Researcher: Let's set out the two chains first. The target is the broad specificity phosphatase PhoE from an alphaproteobacterium, an enzyme that removes phosphate groups; the sequence may be only one domain of it.

Target: MPKIVHCIRHGQSTFNAHFAETGEDPMHFDAPLTELGLRQVTERAQELRRHPYELVITTPLTRAIQTTLGLFGDHPAAPPIHVECLHREHLASSCDVGRAPAQLMRDFPHLSFEHLAEVWWHHEGEMDPRGFVCEPGHIFEGRVNEFRRWLVERPERMIAVVGHGTFFGQLTGQYLGNCEVAVLEL

The binder is an 87-residue helical minibinder.

Starting binder: MSIKERAEEIKEQIEKLGKSFGKHNKKVYKKFKKQIEKIGKAKSIKEFKREILFLKIMIFKADLDEELANKLFEELEEALEKVEEEQ

Predicted structure:
Amino acid sequence: MPKIVHCIRHGQSTFNAHFAETGEDPMHFDAPLTELGLRQVTERAQELRRHPYELVITTPLTRAIQTTLGLFGDHPAAPPIHVECLHREHLASSCDVGRAPAQLMRDFPHLSFEHLAEVWWHHEGEMDPRGFVCEPGHIFEGRVNEFRRWLVERPERMIAVVGHGTFFGQLTGQYLGNCEVAVLEL
Amino acid sequence: MSIKERAEEIKEQIEKLGKSFGKHNKKVYKKFKKQIEKIGKAKSIKEFKREILFLKIMIFKADLDEELANKLFEELEEALEKVEEEQ
């Protein structure tokens, strides 16, 4: 039987809302969801309740974790939630810079972060004036291919992956709006 | 189709959909047009792919109208496919 993966883009973040009005990076490092983003998550959660998810995988970016907890915190299947950094967003803006595991543990004490490096986001290379290192496209492409292979090797047959627009665009070839779902059969 | 011709097609789509950008994102629209111009000035496939990626990033960051965003994304994917086929 084929493996089914639901790729779910996070809800609207504060970065998204600001950029939509200004076209500028508001310097919202690891931006959280807006109130609209939280409502998007609540609405989507209703539709996902019927699916027998065996595993939920979230990135360690705050907007993805918040989306994951809203979608799956009281899901009937009670799927385990694992934090993985491999499918984190393409690092191009302030919101794509993460936080150290200790900081994440304070905000999300029921998730495990000890397997993450202290700096698990892209950080080698030339410093952007905004204070982070933008990820080269070929490095990003390699990371997407690595994640696809990792998914194929998973034993679970029904997986939810909570992540990000540019990453899922590369992985699936599809545009996803906030909280939208792309289905992969592997 | 050449990189320049693909950039012109993307530009035309953005101009046709300009009203969908809403009244408060004039700066965002101008940034999109500027990025399209960079795509059209690309001298290599590597540069073309880089500038396309930047436009995709802007699409996801800007929370565009879903219909506009889908059309732009599809045009960018088609442009990449055609350029890679001609390599």

Where does the binder sit?

Modeller: On a patch built from several parts of the target. One is the helical stretch from F15 to T22, with F19 and A20 exposed, running into a loop at G23 and E24. Nearby are loop residues H90, A92 and S93, then C95 and D96, and the region around P136 to H138. Y175 lies at another edge, near R9 and N178. The binder covers this with helices 2, 3 and 4 and the loop between the last two. Structures and binding effects alike come from computation; no experiment stands behind them.

Researcher: The first variant carries three mutations: R50D and I57S on helix 3, and D63N in the loop after it. How does it compare with the starting design?

Modeller: It ranks better, so all three mutations pass into the parent. R50 has no lasting contact with the target, whereas D50 hydrogen-bonds to the backbone of target G137. I57 packs on target A92; S57 only grazes A92 and T166. At the loop, D63 hydrogen-bonds to target Q12 and lies against N16, while N63 hydrogen-bonds to target R9 and N178 instead. The new polar contacts at 50 and 63 probably outweigh the lost packing at 57, but the mutations come together, so none can be credited alone.

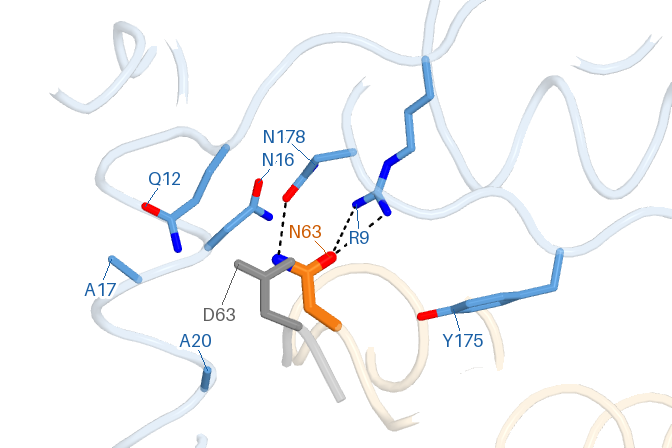
Close-up of D63N, with the old side chain in gray, the new one in orange and target residues including R9, Q12, N16 and N178 in blue. Here and below, any dashes link polar atoms that lie close in one sampled model; only those that persist from model to model count as bonds in the text.

Researcher: Next, K31A on helix 2, N63D in the loop and E66K at the start of helix 4, all in one variant. Does that change the ranking?

Modeller: No, it ranks level with the parent, which stays as it is. K31 forms a salt bridge with target E24 and packs on G23; A31 keeps only the G23 contact. D63 loses the hydrogen bonds to target R9 and N178. K66, however, gains a salt bridge with target E180. That new charge pair may offset the losses, though the combined result cannot show how much each mutation contributes.

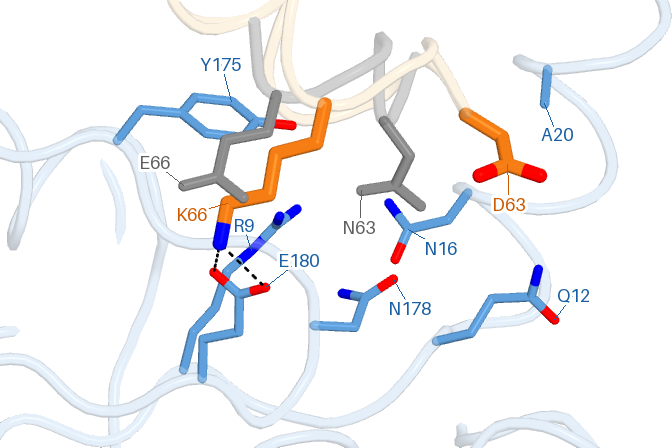
Close-up of N63D and E66K, with target residues including R9, N178 and E180.

Researcher: Now a single mutation on helix 4, F73L. It swaps an aromatic ring for a smaller, branched side chain.

Modeller: This variant is expected to be a stronger binder than the parent, and L73 is carried forward. In the parent, F73 makes only slight contact with target Y175; L73 packs properly against it. Elsewhere, F60 gives up its packing on target R9. Since this is the only mutation, the gain belongs to it, and a likely reason is that the smaller hydrophobic side chain fits better beside the tyrosine.

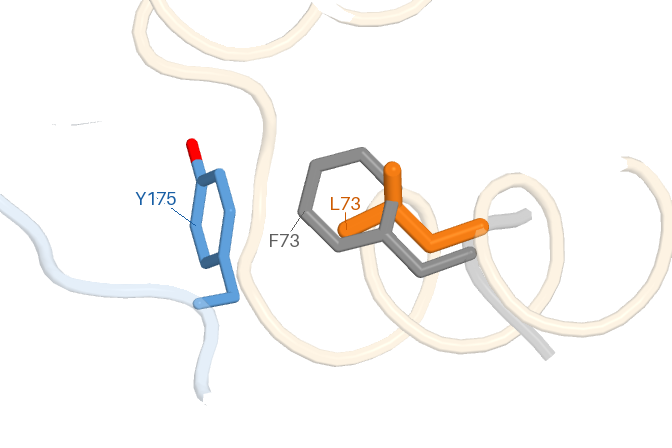
Close-up of F73L beside target Y175.

Researcher: What about V28I on helix 2, which adds one carbon to a side chain facing target A20?

Modeller: Its predicted binding is practically the same as the parent's, so V28 stays. I28 still packs on target A20 and also reaches F19. The extra hydrophobic contact is real in the model but small, and presumably too small to matter.

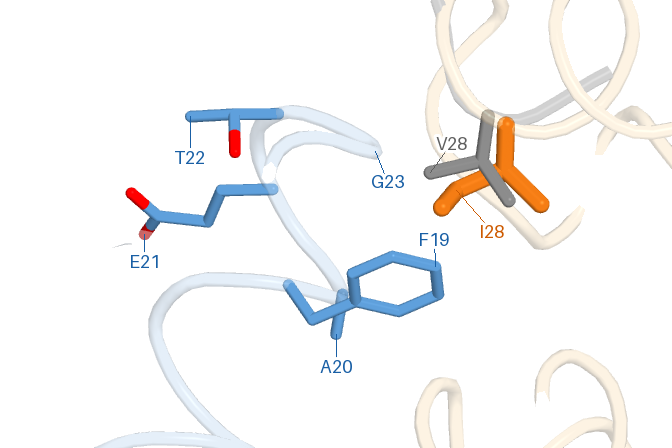
Close-up of V28I, with target residues including F19 and A20.

Researcher: Then a triple variant: I3F on helix 1, N25M in the loop before helix 2, and K56A on helix 3.

Modeller: No real change is computed, and the parent is kept. Position 3 has no steady target contact with either residue, and position 56 only brushes target T166 before and after. The clear local difference is at 25: N25 hydrogen-bonds to the backbone of target E21 and packs on it, while M25 merely skims A20. F54 and S57 pick up contacts with target H90, but K31 loses packing on E24 and I59 loses Y175. These gains and losses may roughly cancel.

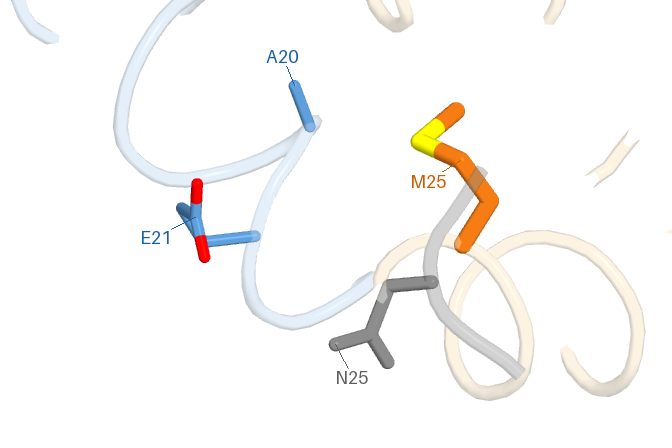
Close-up of N25M, with target residues A20 and E21.

Researcher: The next one combines K31R on helix 2 with K46E and M58Q on helix 3. Does arginine do more than lysine at 31?

Modeller: The variant as a whole ranks about equal to the parent, so nothing is adopted. R31 keeps the salt bridge with target E24 and adds a hydrogen bond to the backbone of G23, plus packing on F19. E46 gains a hydrogen bond to target H138, where K46 has only a faint contact. Q58 still packs on target F19, as M58 does. Against that, I59 loses its packing on target Y175, which might be part of why the added polar contacts bring no predicted gain.

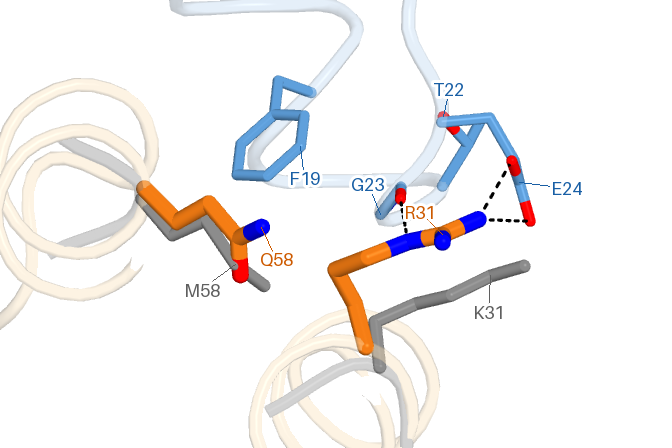
Close-up of K31R and M58Q, with target residues including F19, G23 and E24.

Researcher: E66K has appeared once in a group. What does it do alone?

Modeller: By itself it is computed to be neither favorable nor unfavorable, and E66 remains. Both residues pack on target Y175, and K66 adds a salt bridge with E180. Opposite charges suit each other here, yet a charge pair on a protein surface often repays little more than the cost of pulling both groups out of water, which may be the case at this spot.

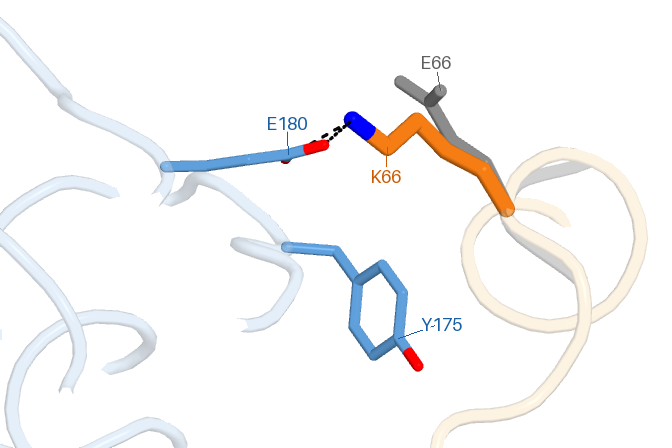
Close-up of E66K, with target residues Y175 and E180.

Researcher: And E86D, near the end of helix 4?

Modeller: It is predicted to bind as the parent does, and the parent is unchanged. Neither E86 nor D86 has a steady contact with the target. The mutation keeps the negative charge and shortens the side chain, so little effect would be expected from a place outside the interface.

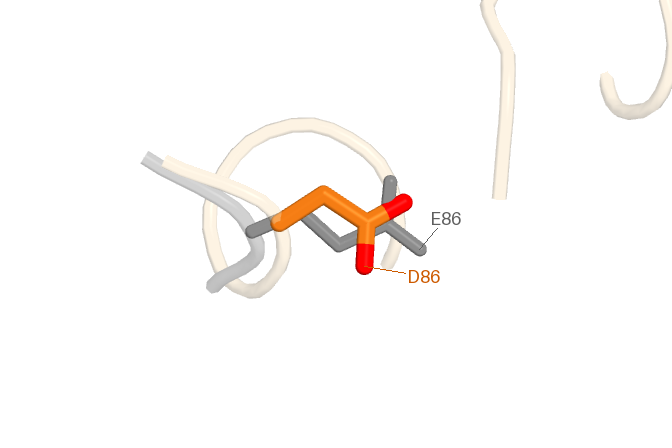
Close-up of E86D, where no target residue is close enough to be drawn.

Researcher: F54I is more central. F54 sits on helix 3 and packs on target A92.

Modeller: Even so, the variant ranks on a par with the parent, and F54 is retained. I54 only lightly touches target H90 and A92, so some packing is lost without a predicted penalty. The phenylalanine's contact with a small alanine is probably worth little.

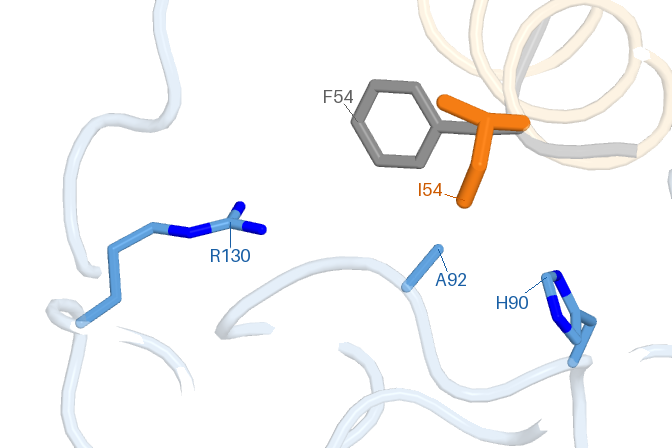
Close-up of F54I, with target residues H90, A92 and R130.

Researcher: Back to helix 2 with K27R, which keeps the positive charge.

Modeller: The prediction barely moves, and K27 stays in the parent. Both side chains pack on target T22; R27 also forms a salt bridge with E24. K31 already pairs with that same glutamate, so a second positive partner may add little.

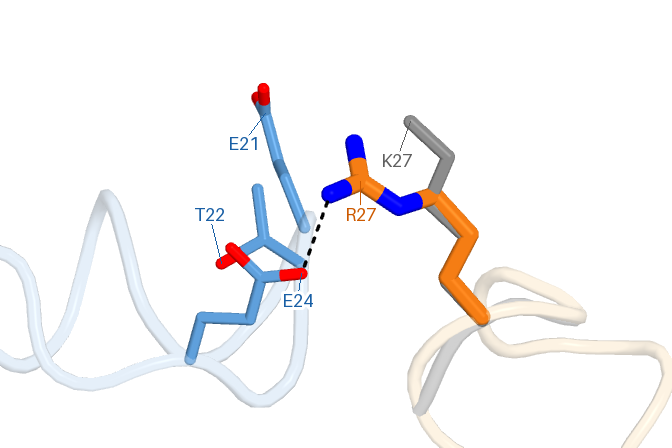
Close-up of K27R, with target residues E21, T22 and E24.

Researcher: Then how much does K31 itself matter? The next variant is K31H alone.

Modeller: Binding is computed to be about as favorable as before, and K31 is kept. H31 still packs on target G23 and E24, and replaces the salt bridge to E24 with a hydrogen bond. A polar contact to the glutamate survives, which may be enough to hold the ranking.

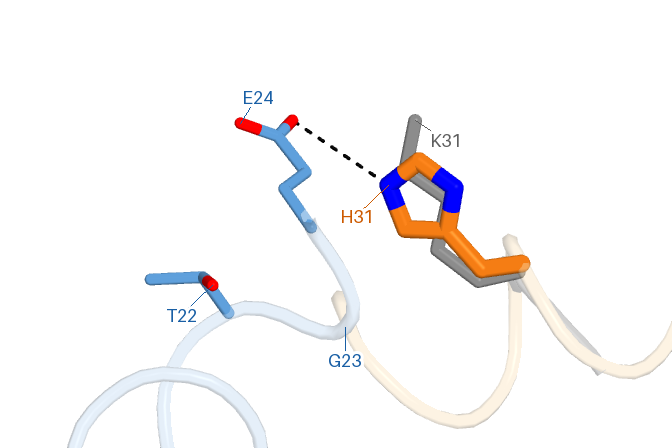
Close-up of K31H, with target residues T22, G23 and E24.

Researcher: K61 looks busier. It sits on helix 3, packs on target F15, F19 and C95, and forms a salt bridge with D96. What does K61T do?

Modeller: Surprisingly little: the variant ranks alongside the parent, which carries on unaltered. T61 loses the salt bridge with target D96 and the packing on C95, but still packs on F15 and F19, and its backbone keeps a hydrogen bond to N16. F54 and S57 also gain contacts with target H90. The retained packing, together with those gains, may cover the loss of the charge pair.

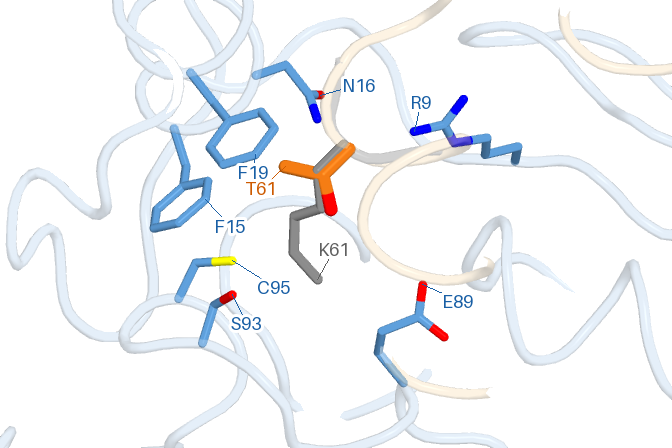
Close-up of K61T, with target residues including F15, N16, F19 and C95.

Researcher: Another triple: N25Q in the loop, with D50E and F54N on helix 3.

Modeller: It comes out even with the parent, so none of the three is taken up. Q25 hydrogen-bonds to the backbone of target A20 rather than E21. E50 keeps the hydrogen bond to the backbone of G137 and adds packing on P136. N54 loses the packing on A92 and just touches H90. Two of the three replacements preserve a similar polar contact, a plausible reason for the small overall effect.

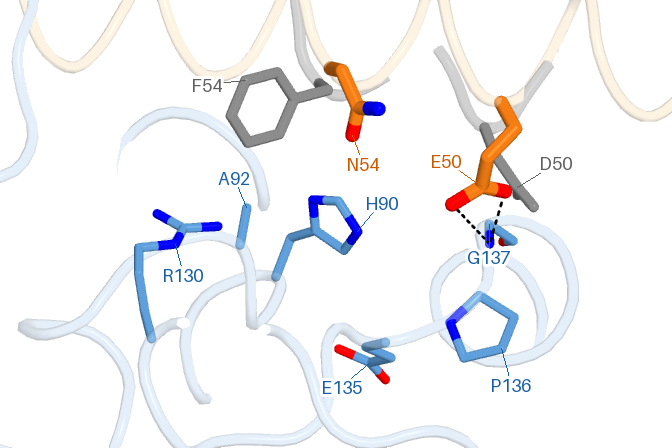
Close-up of D50E and F54N, with target residues including H90, A92, P136 and G137.

Researcher: Now M58K and A62F on helix 3, with N70L on helix 4. The first two face target F19.

Modeller: This one is expected to be a far weaker binder, and the parent stands. The contacts at the mutated positions hardly explain it: K58 and F62 still pack on target F19, and L70 touches Y175 as slightly as N70 does. Elsewhere, K31 loses its salt bridge with E24 and I59 loses Y175. One possible cause is crowding from the much larger F62, but the three mutations are not separated, so the blame stays shared.

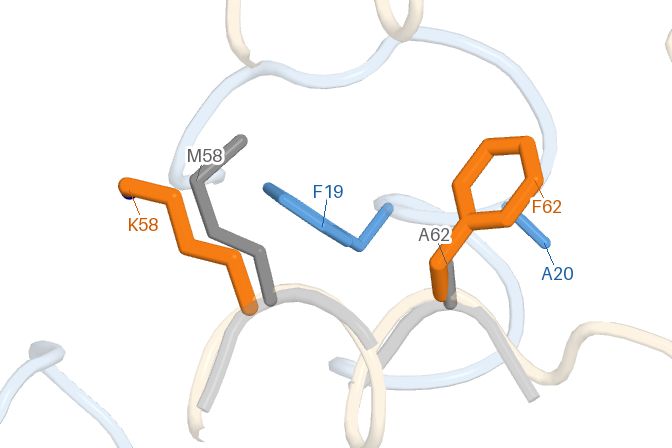
Close-up of A62F and M58K, with target residues F19 and A20.

Researcher: And K61S, smaller still than threonine at that position?

Modeller: Again the predicted binding holds steady, and K61 remains. S61 packs only on target F19, losing F15, C95, the backbone hydrogen bond to N16 and the salt bridge with D96. S57 gains hydrogen bonds to target H90 and T166, which may compensate in part.

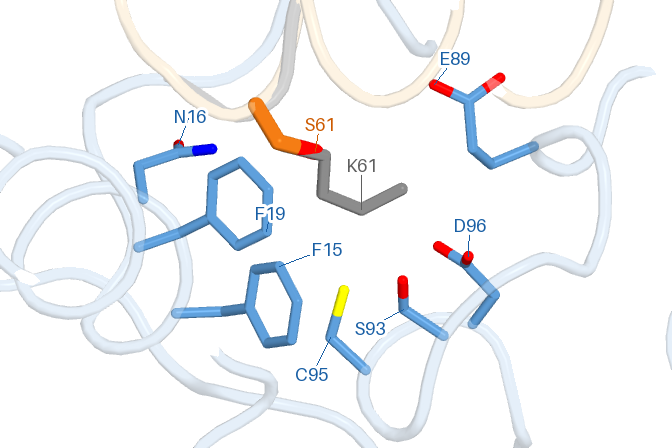
Close-up of K61S, with target residues including F15, N16, F19, C95 and D96.

Researcher: So which design is the best overall?

Modeller: The parent as it now stands: the starting design plus R50D, I57S, D63N and F73L. It ranks better than the start, and its modelled interface is confident.

Final binder: MSIKERAEEIKEQIEKLGKSFGKHNKKVYKKFKKQIEKIGKAKSIKEFKDEILFLKSMIFKANLDEELANKLLEELEEALEKVEEEQ

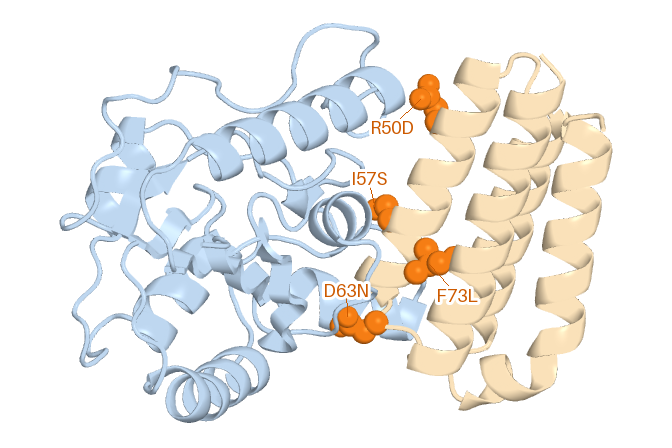
The whole final complex, with the target in pale blue, the binder in pale orange and the side chains that differ from the start as orange spheres.

Researcher: What does this target want from a binder?

Modeller: The predictions favor a compact hydrophobic residue at 73, where leucine against target Y175 is the one gain traced to a single mutation. They also favor the set D50, S57 and N63 as a group. An acidic side chain at 50 can reach the backbone of G137, and asparagine at 63 can bond to R9 and N178, but their separate worth is unknown.

Around target F19 and A20, V28, M58 and A62 supply the packing. Isoleucine serves equally well at 28. The risk to avoid is the combination of lysine at 58, phenylalanine at 62 and leucine at 70, without assuming which of them does the harm.

Near target E24, a positive or polar residue at 31 suits the chemistry, though even alanine is tolerated in one mixed variant. Positions 27, 54, 61 and 66 each accept a single replacement with little predicted change, so they leave room for other design needs.

Researcher: And the broader lesson?

Modeller: Counting new contacts is a poor guide. Added salt bridges at 27 and 66 bring no predicted gain, and the extra contacts from F54 and S57 to target H90 appear in neutral variants and in the far weaker one alike. What matters is the balance across the whole interface, and whether any of these designs truly binds is still unknown.